The starting design was an 87-residue helical minibinder, modelled against copper-exporting P-type ATPase A from Clostridia, in a form that may represent a single domain. Every structure and binding verdict here is a prediction drawn from a computed interface, and none was measured.

The target sequence: METVAFNVPTLSCGACSDKIQENVKGIKGVTNSSVDLKSQQLKVEYNPSDISPEEIKNHISKMGYEVL

The starting binder sequence: SLAALARAIERLREAFRADPKNPKTVIQIMANLMNISQRADERGGPGGKRVIEAADALTRPIVRAMKQNPELLRAYQAWQERMRRQN

Computed backbone of the complex, before any changes:
């Protein structure tokens, strides 16, 4: 189990936070997520044998989020 | 009101077009867009959702501009870190 953080500047409100976390939990290999709205950070807990941070970033980008 | 929030987004769009590479301007625009989205979320409904989507539509090209301008990106990331630490 490892954790990675993504900088997602479209995270601006509670509804946006809930939506991205719901979407990210659907990614195979992701076990948990959390959002810090002040800094617009999405923290993702994942199993590295199932998925890589680059693959997670690609999923997030395909969902329509911009990742710095 | 939701109409006032929508007009504010358009003013922010014009401000970005006028001064797209100034870190202070870009940070103020992004902070204002976050506040607009938060207020629209509090209002809720289809109108609130449309305002949030409009704010996101302006946020995306600004983020892409930051990706192309390392000085701007670093300034924005420093601002984000200050916000995280302050509260």
């Amino acid at each position: 189990m490892e954790t990675v953080a993504f900088n997602v500047p479209t995270l601006s409100c509670g509804a946006c936070s809930d939506k991205i976390q719901e979407n990210v939990k659907g990614i195979k290999g992701v076990t948990n997520s959390s959002v810090d709205l002040k800094s617009q950070q999405l923290k993702v807990e994942y199993n590295p044998s199932d998925i890589s941070p680059e693959e997670i970033k690609n999923h997030i980008s395909k969902m329509g989020y911009e990742v710095l | 009101s939701l109409a006032a929030l929508a007009r504010a987004i358009e003013r922010l769009r014009e401000a970005f077009r006028a001064d797209p590479k100034n870190p202070k301007t870009v940070i103020q625009i992004m902070a204002n867009l976050m506040n607009i989205s938060q207020r629209a979320d509090e209002r809720g409904g289809p109108g609130g959702k449309r305002v949030i989507e409009a704010a996101d539509a302006l946020t995306r090209p600004i983020v892409r501009a930051m990706k192309q301008n390392p000085e701007l990106l670093r300034a924005y990331q420093a601002w984000q870190e200050r916000m995280r630490r302050q509260n």

The binder met the target through helices 2, 3 and 4. Helix 2 lay beside target residues S12 to A15, where a loop entered a helix. Helix 3 crossed the target's P9, T10 and L68 and formed salt bridges with its E66. Helix 4 also covered P9 and L68, then reached the target's polar N7, S39 and Q40. Each trial made substitutions in the best design so far, called the template, and was judged against it.

The first trial made Q80L in helix 4, where the glutamine had hydrogen-bonded to target N7, Q40 and the backbone of S39. Of the two, template and variant, the better predicted binder was the template, by a wide margin. Leucine still rested against target S39, but the hydrogen bonds were gone, and binder M34, D41 and Y76 also lost contacts. A hydrocarbon side chain probably left this polar patch without suitable partners.

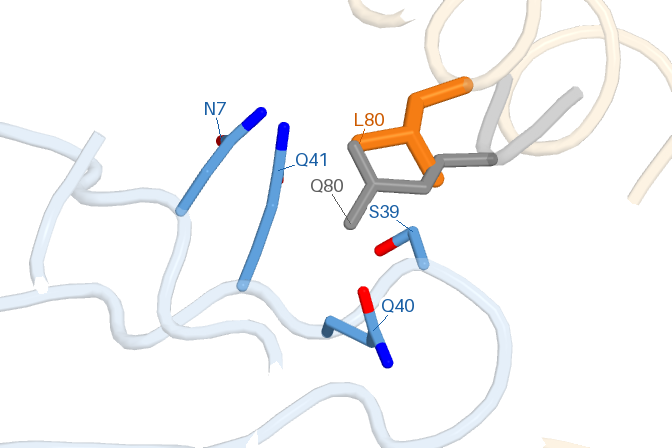
Q80L beside target N7, S39, Q40 and Q41, with the old side chain in gray, the new in orange and the target residues in blue. Only one of the repeated predictions is pictured each time, with dashes for its possible hydrogen bonds; only those that persist from model to model count as bonds in the text.

The second trial combined M34R/D56P/R60M. M34 had lain against target S12 and Q40, D56 had grazed T10 and S12, and R60 had touched E66 and bonded to the G64 backbone. The predicted outcome for binding was a decline. R34 found the backbone of target L37 and K38, but P56 made no lasting contact and M60 lost the bond to G64. Proline may have disturbed helix 3, although its effect was not isolated.

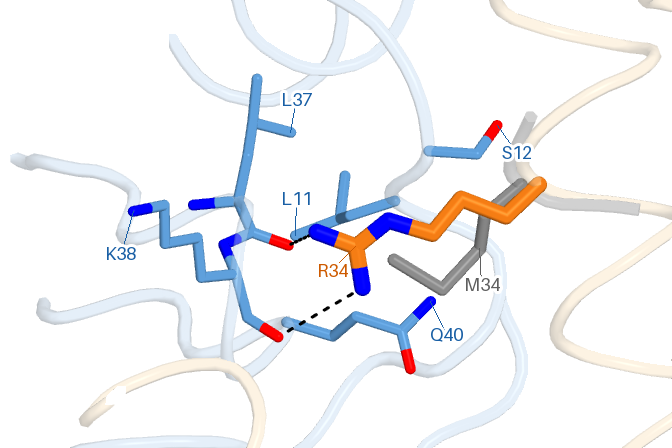
M34R with target L11, S12, L37, K38 and Q40.

The third trial, Q80K, again replaced the glutamine bonded to target N7, S39 and Q40. The binder's modelled hold became looser. Lysine kept the bond to the S39 backbone and touched N7, but bonded to neither N7 nor Q40, and contacts shifted elsewhere. Glutamine both donates and accepts hydrogen bonds, lysine only donates, and leucine does neither, which may explain why lysine cost less than leucine.

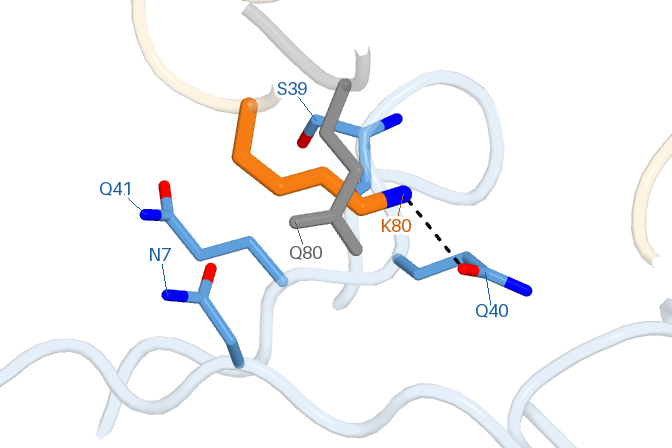
Q80K with target N7, S39, Q40 and Q41.

The fourth trial made D56H in helix 3, where the aspartate had only brushed target T10 and S12. The substitution was predicted to make the design bind better, and the variant became the template. Histidine settled against target T10 and C16 and hydrogen-bonded to the T10 backbone, while binder Q38 gained a bond to the backbone of target S12. The larger ring apparently spanned a gap that the short carboxylate had left open.

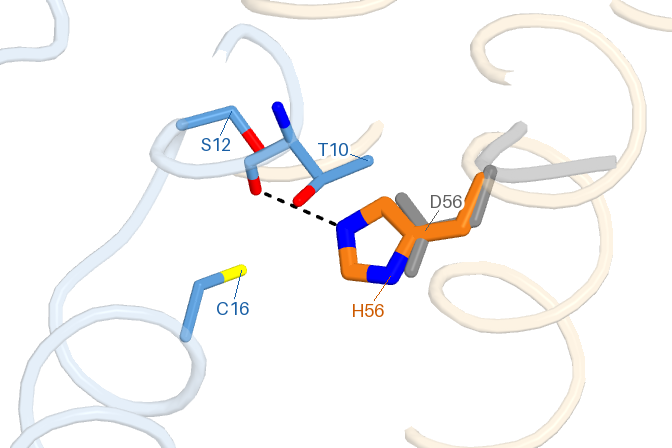
D56H with target T10, S12 and C16.

The fifth trial introduced I52K/K67H/N87K. I52 had skimmed target C13 and C16, and N87 had touched K38. K67 had formed a salt bridge with target E66, bonded to the V67 backbone and leaned on L68. With these substitutions installed, the design was expected to be a far inferior binder. H67 kept the contacts with V67 and L68 but lost the salt bridge, and the new lysines scarcely reached the target. Binder Q38, D41 and H56 also lost hydrogen bonds, so the missing charge pair may have been only part of the cause.

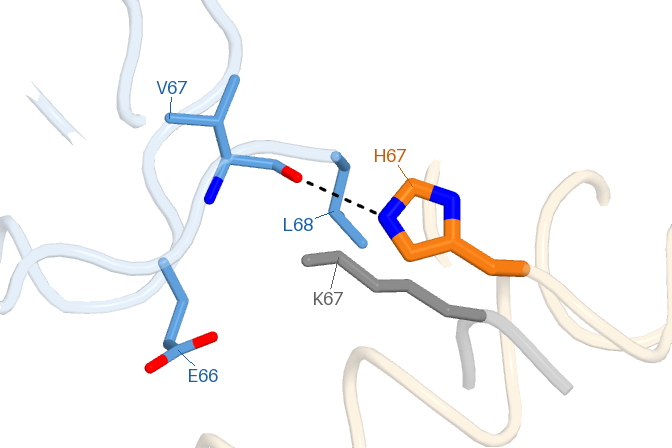
K67H with target E66, V67 and L68.

The sixth trial, Q77H, altered a helix 4 residue in marginal contact with target N7 and L68. Between template and variant, the prediction favored the template. Histidine touched the same residues just as faintly, while binder Q80 lost its bond to the backbone of target S39. The ring may have nudged that neighbor, since its own contacts did not explain the decline.

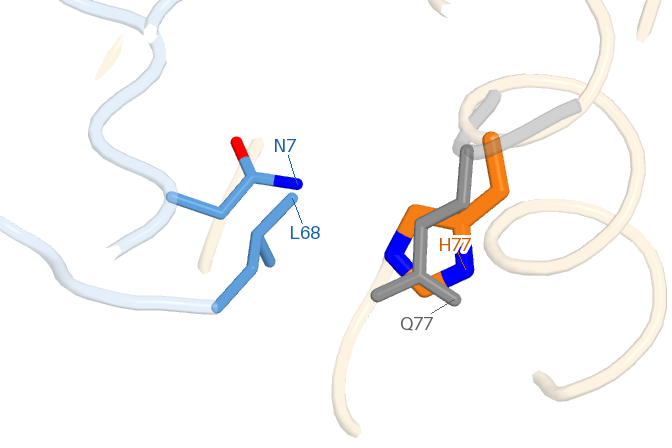
Q77H with target N7 and L68.

The seventh trial made D41L/N87Y. D41, in helix 2, had touched target C13 and A15 and bonded to the backbone of G14 and A15, while N87 had met K38. The computed result was a steep decline in binding. Leucine lay against the same stretch without hydrogen bonds, tyrosine found no stable partner, and other contacts lapsed. The first turn of a helix exposes backbone NH groups that suit a carboxylate, so losing this cap on the target helix was a plausible cause.

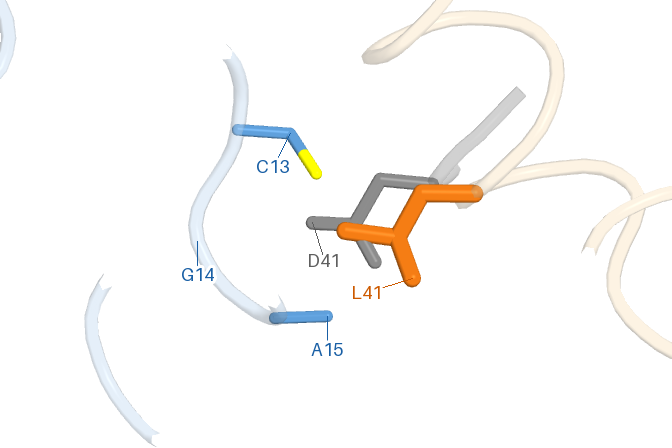
D41L with target C13, G14 and A15.

The eighth trial made V63F/Q80S. V63 had nestled among target P9, E66 and L68, and Q80 had bonded to N7, S39 and Q40. The predicted hold on the target was much looser. Phenylalanine additionally reached target V67, and serine bonded to Q41 in place of Q40, but binder R64 lost its salt bridge with target E66. The bulky ring may have displaced that pair, or serine may have been too short a replacement for glutamine.

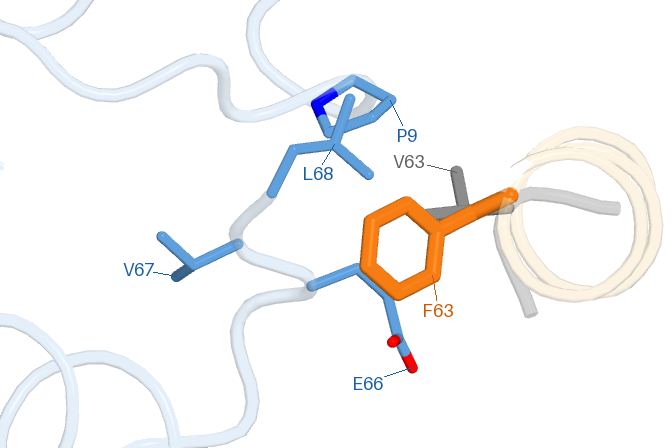
V63F with target P9, E66, V67 and L68.

The ninth trial was I52E/R84L. I52 had hovered at the edge of target C13 and C16, and R84 had rested on S39. Together the substitutions made the design bind far worse in the model. E52 now touched target C13 and L84 still met S39, but binder Q38 and D41 lost their bonds to the backbone of target S12 and G14, respectively. A new negative charge near binder D41 may have unsettled that region, though removing the arginine could also have mattered.

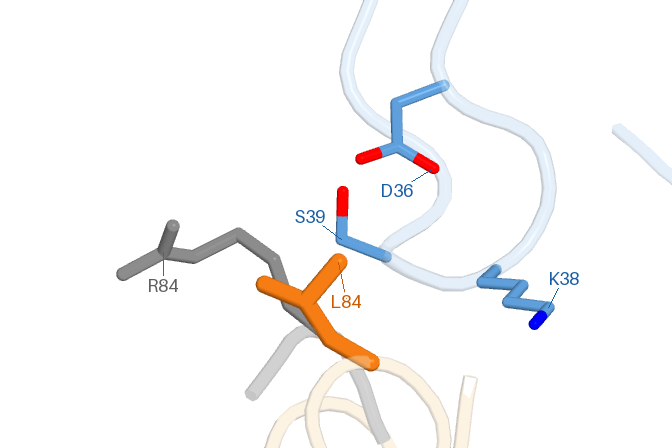
R84L with target D36, K38 and S39.

The tenth trial brought A15Q/T25V/L73Q. Binder A15 and T25 had made no sustained contact with the target, whereas L73 had leaned on target L68. So substituted, the design was predicted to be a superior binder, and it became the template. Q73 kept that contact, binder M66 joined it against L68, and Q15 and V25 stayed out of the interface. Fuller coverage of L68 or a change within the binder's fold may have helped, but the contacts did not single out a cause.

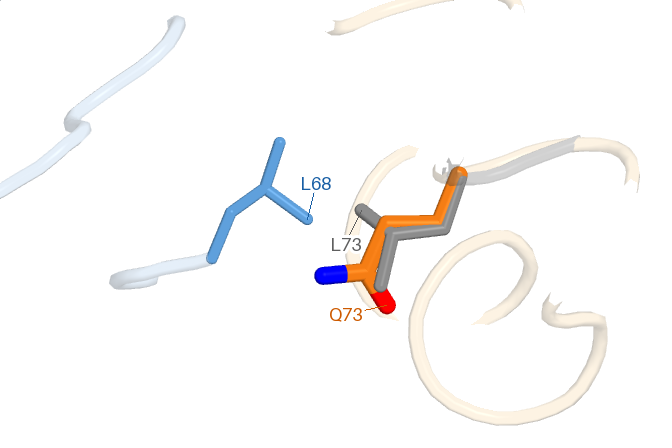
L73Q with target L68.

The eleventh trial made R60E/M66F in helix 3, where R60 had touched target E66 and M66 had touched L68. Of the two designs, the template was by far the better predicted binder. The variant could not be placed reliably on the target, so its contacts were unknown. Repulsion between the new glutamate and target E66 was one possible reason, and crowding by phenylalanine near L68 was another.

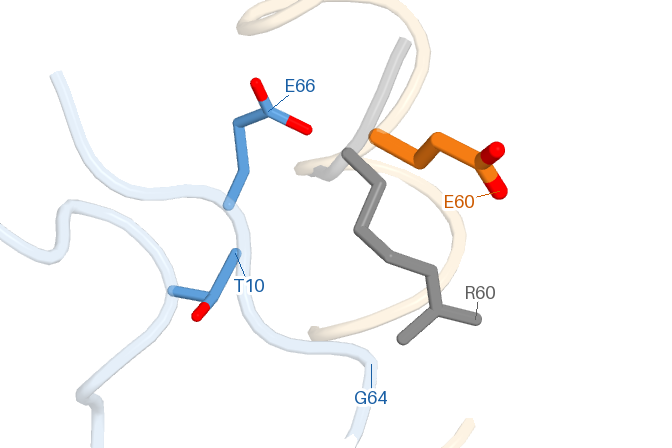
R60E with target T10, G64 and E66.

The twelfth trial combined R64V/M66F/M83L. R64 had formed a salt bridge with target E66, M66 had lain against L68, and M83 had grazed K38. The expected outcome for binding was a large decline. Again no trustworthy arrangement of the complex emerged. Valine could not have supplied the salt bridge, but M66F was shared with the previous trial and was also suspect, though never tested alone.

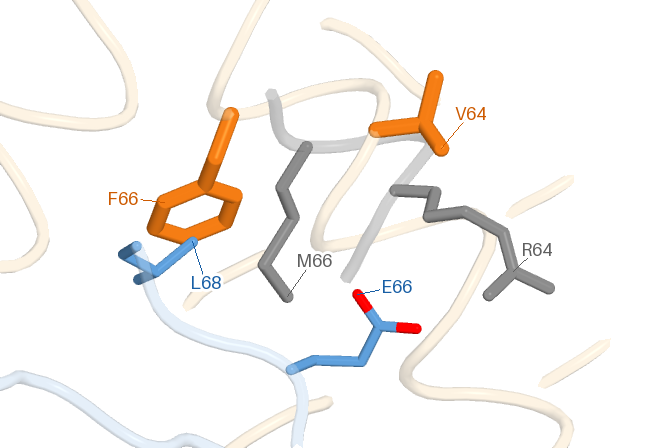
M66F and R64V with target E66 and L68.

The thirteenth trial made D41I/R84K/N87E. D41 had capped the target backbone at G14 and A15, R84 had met S39, and N87 had lightly touched K38. The computed hold loosened greatly. Isoleucine retained only the contact with target C13, K84 stayed on S39, and E87 had no regular partner. Binder Q38 and H56 lost hydrogen bonds too. As with leucine at position 41, a nonpolar side chain could not cap the helix, which probably contributed to the loss.

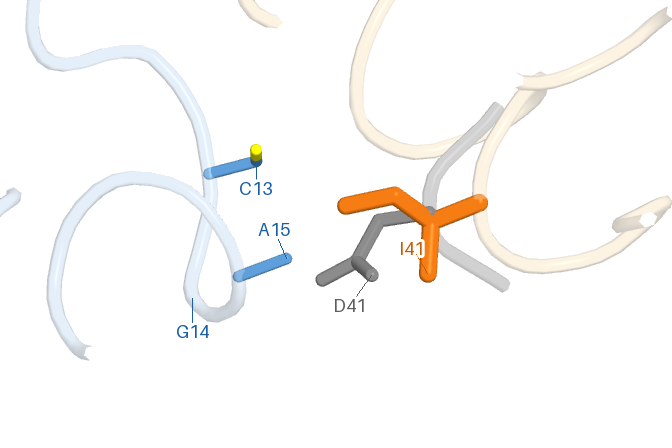
D41I with target C13, G14 and A15.

The fourteenth trial made T59I/Y76F. T59 had sat against target P9 and T10, while Y76 had covered P9 and L68 and hydrogen-bonded to Q40. The pair was predicted to make the design bind better and was carried into the template. Both new residues kept the earlier packing, the bond from position 76 to Q40 disappeared, and binder M34 now reached target P9. Removing the hydroxyl groups probably gave that proline a more uniformly nonpolar surround, though neither substitution could be credited alone.

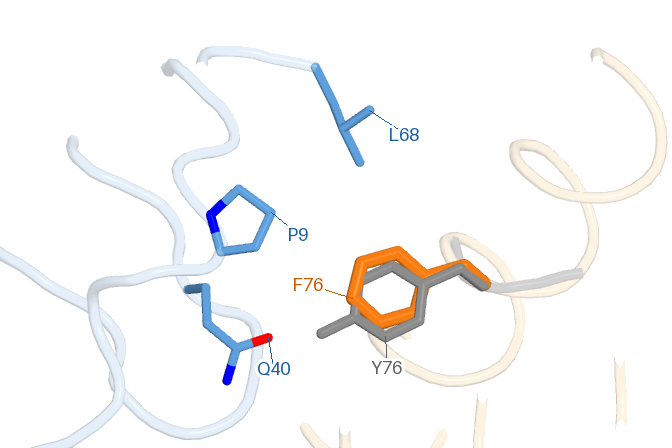
Y76F with target P9, Q40 and L68.

The fifteenth trial introduced Q38N/I59E/M83F. Q38 had bonded to the backbone of target S12 and touched C13, I59 had covered P9 and T10, and M83 had rested on K38. With these in place, the design was modelled as a much inferior binder. N38 kept its bond but no longer reached C13, E59 lost P9, and F83 hardly met K38. Binder M34, H56 and Q80 also lost contacts. A charge beside the target's nonpolar P9 was a likely burden, though perhaps not the only one.

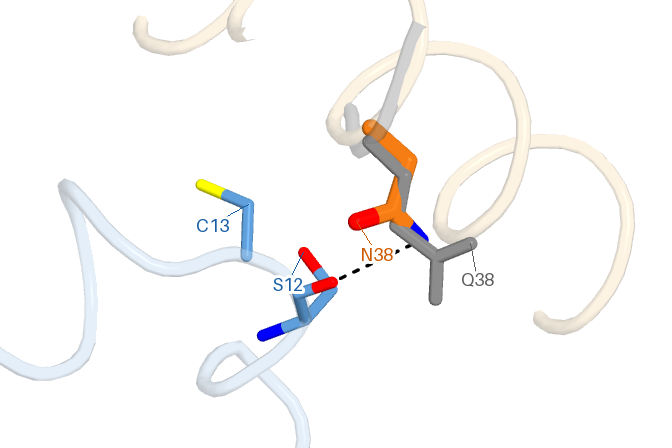
Q38N with target S12 and C13.

The sixteenth trial made R60K, replacing an arginine that had lain against target E66. Of template and variant, neither was clearly the better predicted binder, and the template was kept. Lysine touched target T10 as well as E66 and bonded to the G64 backbone. The added contacts brought no evident gain, suggesting that either long, positive side chain served here.

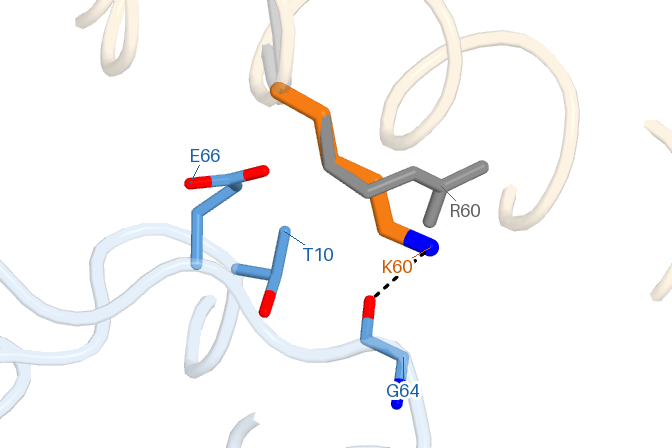
R60K with target T10, G64 and E66.

The best design overall came from the fourteenth trial and carried A15Q/T25V/D56H/T59I/L73Q/Y76F. Its interface was modelled with confidence, and it was predicted to bind far better than the starting design.

Its sequence: SLAALARAIERLREQFRADPKNPKVVIQIMANLMNISQRADERGGPGGKRVIEAAHALIRPIVRAMKQNPELQRAFQAWQERMRRQN

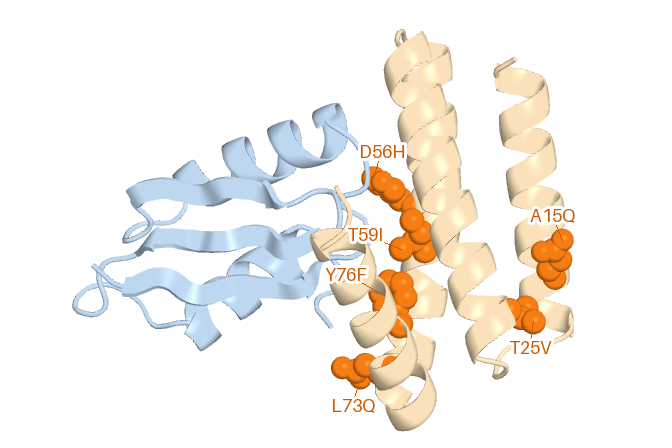
The whole final complex, with the target in pale blue, the binder in pale orange and the side chains that differ from the start as orange spheres.

Against this target, the predictions favored a nonpolar center flanked by well-matched polar groups. Binder M34, I59, V63, M66 and F76 covered the target's P9 and L68, with glutamine accepted at nearby binder position 73. On one side, the preferred residues hydrogen-bonded to the target backbone: histidine at 56 to T10, glutamine at 38 to S12, and aspartate at 41 to G14 and A15. On another, glutamine at 80 suited target N7, S39 and Q40 better than leucine or lysine did. Target E66 was best met by positive side chains at binder positions 60, 64 and 67, with arginine and lysine about equal at 60.

Single substitutions gave the firmest support to binder H56 and Q80, and argued against histidine at 77. Less directly, the combined substitutions counted against nonpolar residues at binder position 41, charges at 52 or 59, proline at 56, phenylalanine at 63 or 66, and loss of positive charge around target E66.